Target, a polymer-forming cytoskeletal protein from Alphaproteobacteria (possibly one domain of it): MKFMLLTAAAATALIGESALAQSRSVDMSGIVVDWSGDVEGNGEFSAAAIDVDGSFGGNLVLSGAAIDARARVGGRLSADGGAIDFEGAVSGPAEFNGGAVDIEASFGDHVEINAGALGVDRDSVFAGDVDIAAGALHFSGRVEGRLMAEVGDAEFDGVAVGPIEISAERRRGMFNRRDRSEITIAGQIQQGGSVCAHEVIFESGAEVTGTLTVTADEMPEYPAGFDSSNIRFVERDGESCR

Starting design, a 76-residue minibinder: SEVNEKLVEIMSEIVEKVEKGEVDEELIEKMLELFKKYSPEELSDASYEVMSEGYDYEVSERFMDVYFEVFKLLKQ

Backbone model:
Amino acid sequence: MKFMLLTAAAATALIGESALAQSRSVDMSGIVVDWSGDVEGNGEFSAAAIDVDGSFGGNLVLSGAAIDARARVGGRLSADGGAIDFEGAVSGPAEFNGGAVDIEASFGDHVEINAGALGVDRDSVFAGDVDIAAGALHFSGRVEGRLMAEVGDAEFDGVAVGPIEISAERRRGMFNRRDRSEITIAGQIQQGGSVCAHEVIFESGAEVTGTLTVTADEMPEYPAGFDSSNIRFVERDGESCR
Amino acid sequence: SEVNEKLVEIMSEIVEKVEKGEVDEELIEKMLELFKKYSPEELSDASYEVMSEGYDYEVSERFMDVYFEVFKLLKQ
């Protein structure tokens, strides 16, 4: 009788020891993937619903509709989904592509995010550069590298240790001749940079060190106690940010 | 690749109800039907298209909640 099971548990147990299964990669697909484990190699998961909890010494690839992952990734992370909730740590580069993306994780290398809507939790830390394209951005994390974002709207209440570059233009302009994009700054910017939107708003808690060029249709109002000496205002006379 | 226009229309209607706070069992069942009919790639692409239209972050969180409610039903 031929043994037709090719699951990591069944196939690996027949070929070798439990340790061999953990030293190899895992590749699963289906309607629902529910994985919990630690492997030295790569993980690759494809399903409508993905629930992954574990460690991967190599790369992790997630492709699904709903992705809920708690993972420590030694290599590269790639996640594509309709809704992505990612928590953990990634030592290598990371790429997220999703409709709605929520991140609470530490990243050791470059991160690229393309999302309809993106939320980055305050416990998130980015050791390298971060490149974002999003319809709506709420960024509360800490970025050691350069933060670059092209958005419809943004709220930044995190910590940018490196320079920032945030450009906001509304993609929903069919009913309005003027761009109504908004960037709200309530966090710390430690090496300046540039922001451009229809309106740039500084809220309580904002702090800017290094020159921040603010390109907007009107001069921002600053909260009480805000040191605006680092702000360089450029009027955006109704044009795009380019 | 190509975005499924019918799926985008349906998903846009779902997000409009989410924005109004009208998330109920009927809406969850509608999303579950989409999971059964369309591939993960089609669902992901449509979600990106719809959510790129500049909804508030609260709407994004509620939309994610709808996805994960369907997730729970599929796991049963």
């Amino acid at each position: 009788m031929k043994f037709m099971l090719l699951t990591a548990a069944a196939a690996t147990a027949l070929i070798g020891e439990s340790a061999l299964a953990q030293s190899r990669s895992v590749d699963m697909s289906g309607i629902v993937v529910d994985w919990s484990g630690d492997v030295e190699g790569n993980g690759e998961f494809s399903a409508a619903a993905i629930d992954v909890d574990g460690s991967f010494g190599g790369n992790l690839v997630l492709s699904g509709a709903a992705i809920d992952a708690r993972a420590r990734v030694g290599g590269r992370l790639s996640a594509d989904g309709g809704a992505i909730d990612f928590e953990g740590a990634v030592s290598g580069p990371a790429e997220f592509n999703g409709g709605a993306v929520d991140i609470e994780a530490s990243f050791g290398d470059h991160v690229e995010i393309n999302a309809g809507a993106l939320g980055v939790d305050r416990d998130s830390v980015f050791a390298g550069d971060v490149d974002i394209a999003a319809g709506a951005l709420h960024f509360s994390g800490r970025v050691e590298g350069r933060l670059m974002a092209e958005v419809g709207d943004a709220e930044f209440d995190g910590v940018a240790v490196g320079p920032i570059e945030i450009s906001a233009e509304r993609r929903r302009g069919m009913f309005n001749r003027r761009d109504r994009s908004e960037i709200t700054i309530a966090g710390q910017i430690q090496q300046g940079g540039s922001v451009c939107a229809h309106e740039v708003i500084f809220e309580s808690g904002a702090e800017v060190t290094g020159t921040l060029t603010v390109t907007a249709d009107e001069m921002p109002e600053y909260p009480a106690g805000f040191d605006s000496s680092n702000i360089r205002f450029v009027e955006r006379d109704g044009e795009s940010c380019r | 690749s190509e975005v499924n226009e019918k799926l985008v229309e349906i998903m846009s209607e779902i997000v409009e109800k989410v924005e109004k706070g009208e998330v109920d069992e009927e809406l969850i069942e509608k999303m579950l039907e989409l999971f059964k009919k369309y591939s993960p790639e089609e669902l992901s692409d449509a979600s990106y298209e719809v959510m790129s239209e500049g909804y508030d972050y609260e709407v994004s969180e509620r939309f994610m909640d709808v996805y994960f409610e369907v997730f729970k039903l599929l796991k049963q």

The site was a face of strands and loops, rich in glycine and alanine, with acidic residues along one side, including target D34, D51, D85 and D102. The binder lay against it mainly through helices 3 and 4. All structures and binding effects described here were predicted by computation, and none was measured. Each variant was built on the template, the best design up to that point, and substitutions always refer to the binder.

M64K/L73I changed two residues in helix 4. M64 had rested on target D85, A100 and D102, while L73 had no steady target contact. Against the starting design, the variant won on predicted affinity and became the template. K64 kept the methionine's neighbors, added target A83 and formed salt bridges with both aspartates, while I73 stayed off the interface. Pairing a positive charge with those carboxylates probably explained the gain, though the lysine was not tested alone.

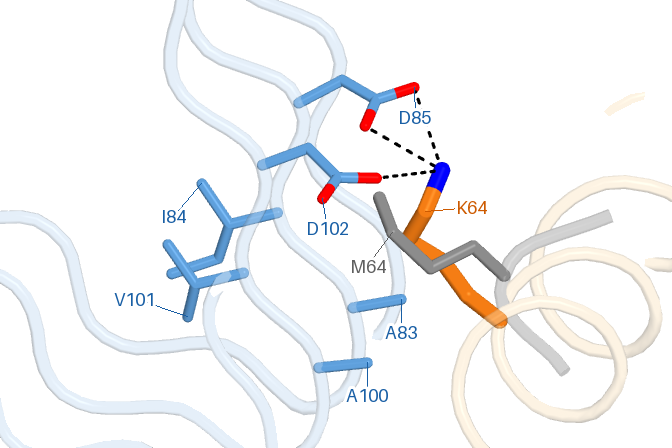
M64K beside target A83, D85, A100 and D102, with the old side chain in gray, the new one in orange and target residues in blue. These views use one predicted model apiece and draw its polar contacts as dashes; the discussion ignores those that don't recur across predictions.

Y48F/F71A altered two aromatics. Y48, in helix 3, had lain over target G98 and N114 to G116, and F71, in helix 4, over target A49 to D51, A66 and D68. Compared with the template, computed binding came out flat, and the pair was not kept. F48 made the tyrosine's contacts, but A71 only grazed the target, and binder K75 lost its salt bridge to target D34. The contacts did not explain why losing so much cost so little.

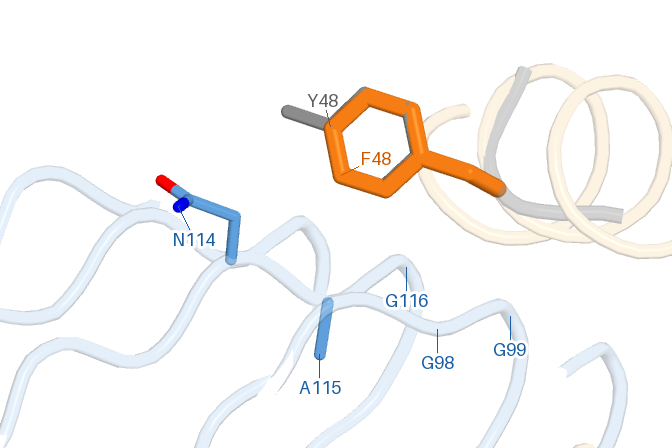
Y48F with target G98, N114, A115 and G116.

M51P/S52Y fell in helix 3, where M51 had covered target G99 and G116 and S52 had only brushed the surface. The pair greatly weakened the predicted interaction and was dropped. Y52 reached target G116 and G135, but P51 had no steady contact, and binder Y48 lost target A115. Proline lacks a backbone NH and may have distorted the helix, although the bulky tyrosine could have contributed.

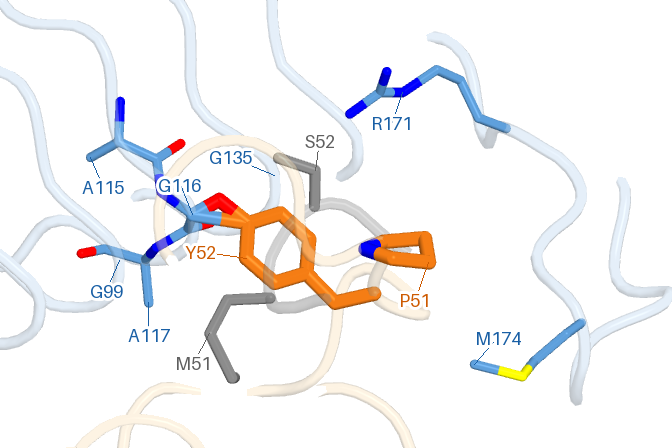
M51P/S52Y near target G99, G116 and G135.

Y67F removed a hydroxyl from a helix 4 ring that had sat on target A65, A66, G82 and A83. Against the template, this variant won on predicted affinity and was carried forward. F67 kept all of those but A66, and binder S47 gained a hydrogen bond to the backbone of target G82. The patch of alanines and glycine probably favored a nonpolar ring over one carrying a hydroxyl with no evident partner.

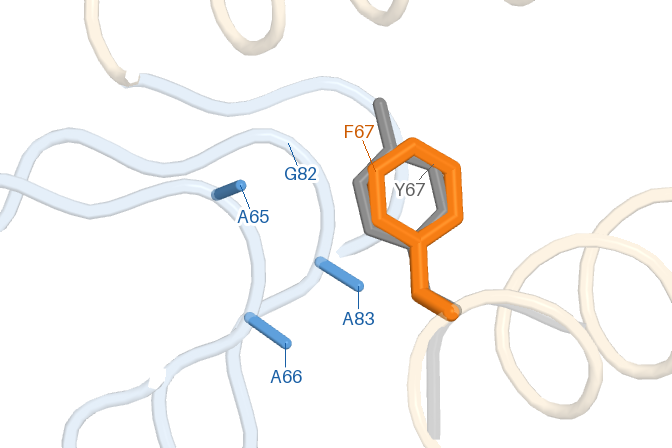
Y67F with target A65, A66, G82 and A83.

F35L/E53I replaced F35, in helix 2, which had contacted target A65 and A66, and the loop residue E53, which had skimmed target R172 and G173. The computed outcome was strongly negative for binding, and the template stood. L35 touched only target A65, I53 made no steady contact, and the hydrogen bond from binder S47 disappeared. A poor leucine fit or the loss of an acid near target arginines could have been responsible.

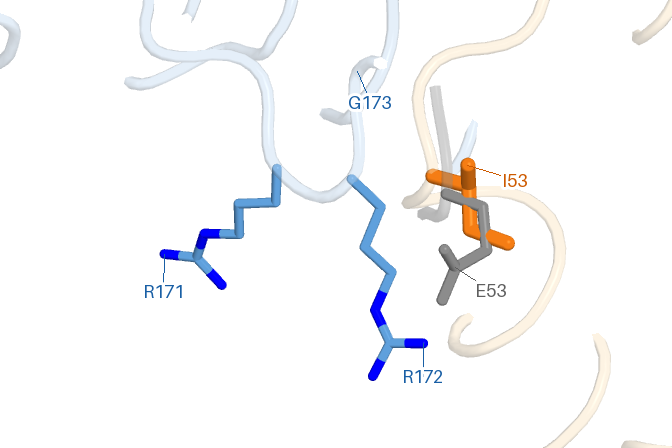
E53I near target R171, R172 and G173.

S44A took the hydroxyl from a helix 3 serine that had hydrogen-bonded to the backbone of target G81. It left the predicted interaction essentially alone and was not adopted. A44 still nestled against that glycine without the bond, suggesting that a close fit mattered more than the hydroxyl.

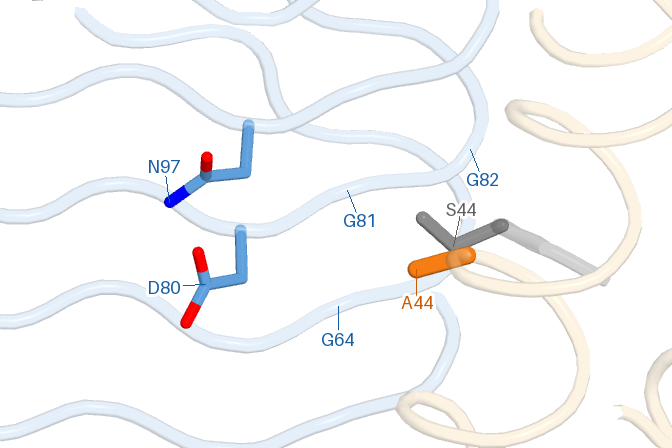
S44A with target D80, G81, G82 and N97.

S47L enlarged the helix 3 serine that had touched target G82 and bonded to its backbone. Against the template, the variant lost heavily on predicted affinity and was discarded. L47 contacted target G82 and G99 but could not make the bond. Binder F67 lost target G82, and the backbone of binder G54 lost a hydrogen bond to target R170. Leucine was probably too bulky where the helix ran so close to the target backbone.

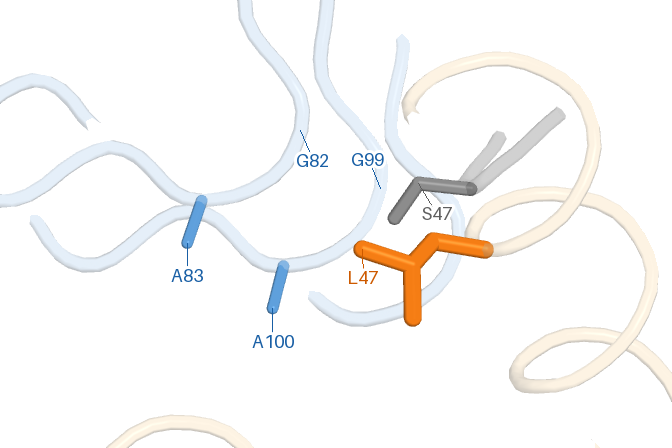
S47L with target G82, A83, G99 and A100.

S44Q/L74Y enlarged both S44, which had sat on target G81, and L74, in helix 4, which had grazed target I31, V32, A48 and A49. Computed binding fell far below the template's, so neither was kept. The binder shifted, with Q44 on target N97 and G98 and Y74 on target A48 and A49. Binder F35, P40 and L43 each gave up a contact. Either larger side chain might have pushed the binder out of place.

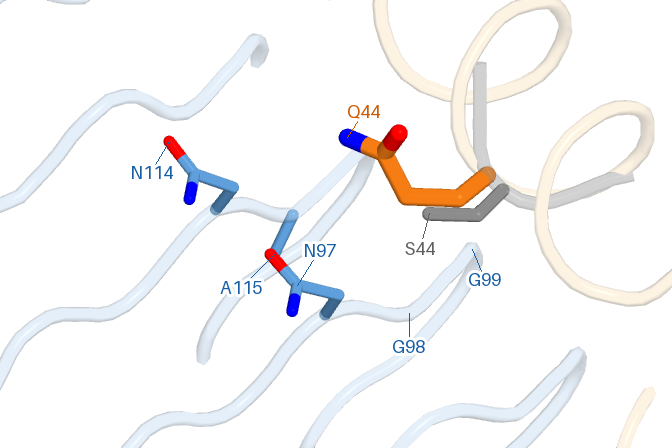
S44Q near target N97, G98 and G99, with the old binder laid onto the new pose.

E53D/Y57E shortened E53, lightly in touch with target R172 and G173, and replaced Y57, in helix 4, which had hydrogen-bonded to target D102 and lain against target G119 and H138. The pair made little difference to the predicted interaction, and the template stayed. D53 brushed target M174 and F175. E57 hydrogen-bonded to target H138 but sat near the like charge of target E155, so gains and losses may have canceled.

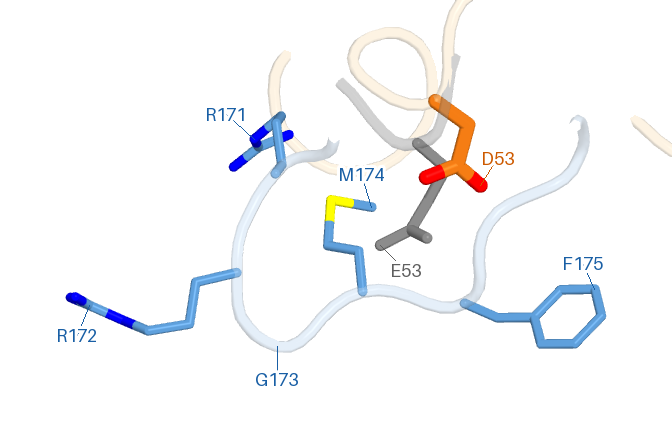
E53D beside target R172, G173, M174 and F175.

F67L exchanged the ring on target A65, G82 and A83 for a branched side chain. The variant lost to the template by a wide margin on predicted affinity and was set aside. L67 no longer reached target A65, and the hydrogen bonds from binder S47 and G54 were gone. Together with Y67F, this suggested that the patch needed a broad, flat ring as well as nonpolar character.

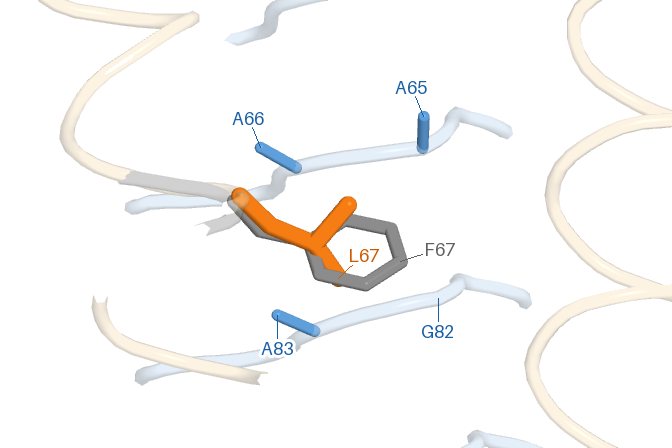
F67L with target A65, A66, G82 and A83.

E69R reversed the charge of a helix 4 residue with no steady target contact. The computed outcome was flat for binding, and the substitution was not retained. R69 made no steady contact either, and was presumably too far from the target's acids to benefit.

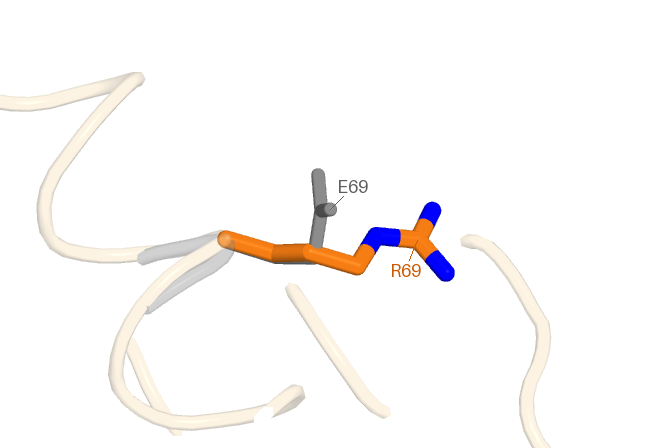
E69R, with no target residue close enough to be drawn.

F68Y/F71L changed neighboring rings on helix 4. F68 had covered target A66 to D68, A83 and D85, and F71 had covered target A49 to D51, A66 and D68. The pair sharply weakened the predicted interaction and was dropped. Y68 hydrogen-bonded to the backbone of target I67 and D85, L71 kept only target A49 and A66, and binder S47, G54 and Y57 lost their hydrogen bonds. Since F71A had been tolerated in another pair, the added hydroxyl was the likelier cause, but it was not isolated.

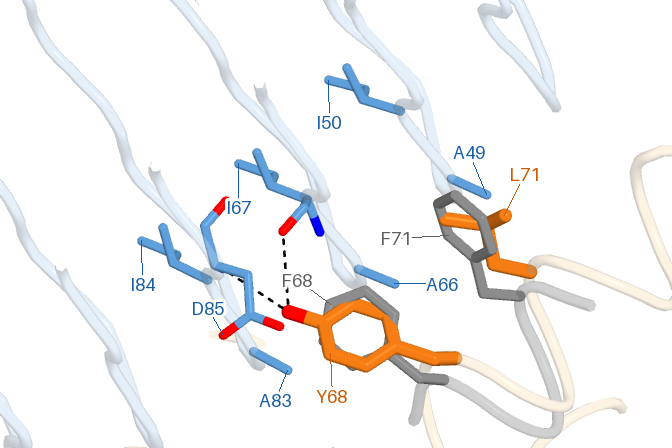
F68Y/F71L with target A49, A66, I67, A83 and D85.

F35V/S60G shrank F35, on target A65 and A66, and S60, in helix 4, which had just reached target A100 and A117. Against the template, the variant won on predicted affinity and replaced it. V35 sat on target A48 and A65, while G60 remained a marginal contact. Binder P40 picked up target S63, S44 bonded to the backbone of target N97, and Y57 reached target L118, although S47 lost its hold on target G82. Smaller side chains may have let the binder settle differently. Neither could be credited alone, particularly as F35L had been in a losing pair.

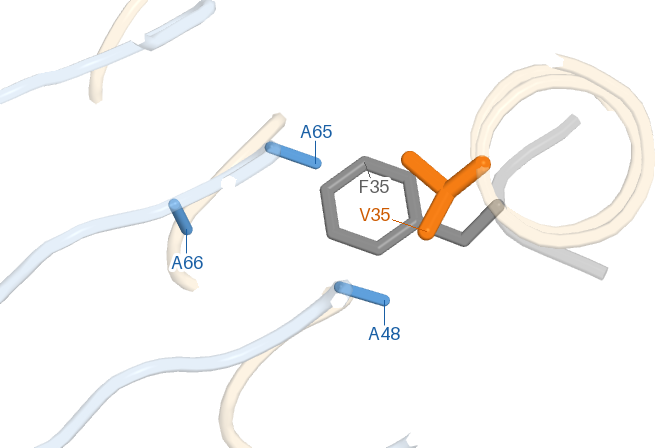
F35V with target A48, A65 and A66.

D56S removed a charge from a loop residue that had only skimmed target A136. Computed binding was about level with the template, which was retained. S56 made the same faint contact, so the position probably contributed little.

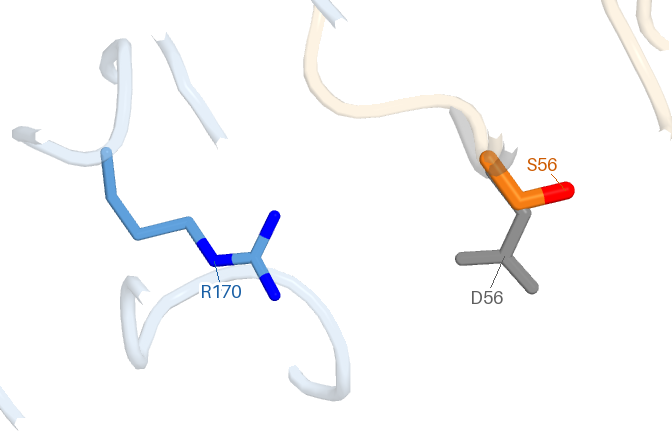
D56S near target R170.

Y48F/Y55M replaced two tyrosines: Y48, by then on target N114 and A115, and the loop residue Y55, which had leaned on target R177. The pair weakened the predicted interaction and was not kept. F48 preserved its contacts, whereas M55 left the arginine and only grazed other residues. Since Y48F had earlier been part of a tie, losing the ring against the arginine was the more plausible cause.

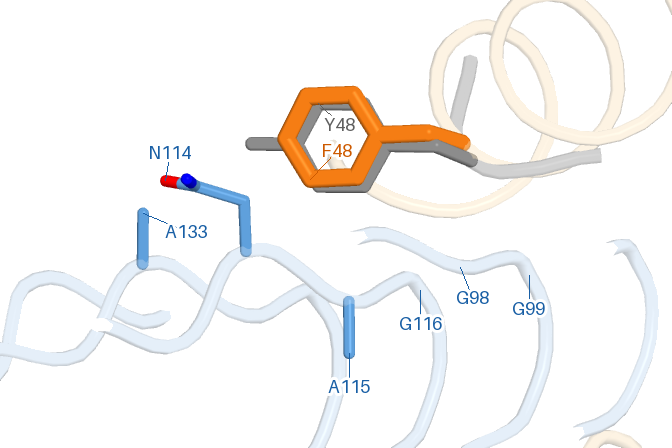
Y48F with target G98, N114, A115 and G116.

The best design overall was the F35V/S60G variant, carrying F35V/S60G/M64K/Y67F/L73I in all. It was predicted to bind far better than the start, with a confidently modelled interface.

Final design: SEVNEKLVEIMSEIVEKVEKGEVDEELIEKMLELVKKYSPEELSDASYEVMSEGYDYEVGERFKDVFFEVFKILKQ

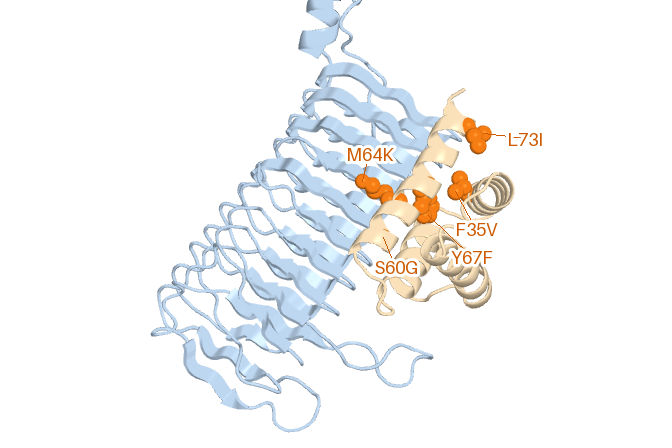
The final complex, with the target in pale blue, the binder in pale orange and side chains that differ from the start as orange spheres.

The predictions favored a binder that laid nonpolar side chains on this target's alanines and glycines and met its aspartates with lysines. Helix 4 carried much of the interface, with K64 between target D85 and D102, K75 by target D34 and D51, and phenylalanines at binder 67, 68 and 71. The evidence was clearest at 67, where phenylalanine beat both tyrosine and leucine, while 71 appeared more forgiving. In helix 3, the models favored small residues at 44 and 47, and retained a ring at 48 and methionine at 51 over the target's glycine-rich stretches. Paired changes supported valine at binder 35, glycine at 60 and tyrosine at 55 against target R177. The things to avoid were bulk at 47 and, less certainly, bulk at 44 or 74, proline in helix 3, isoleucine at 53 and a hydroxyl on the ring at 68. Charge changes at binder 56 and 69, which made little or no contact, brought no predicted gain.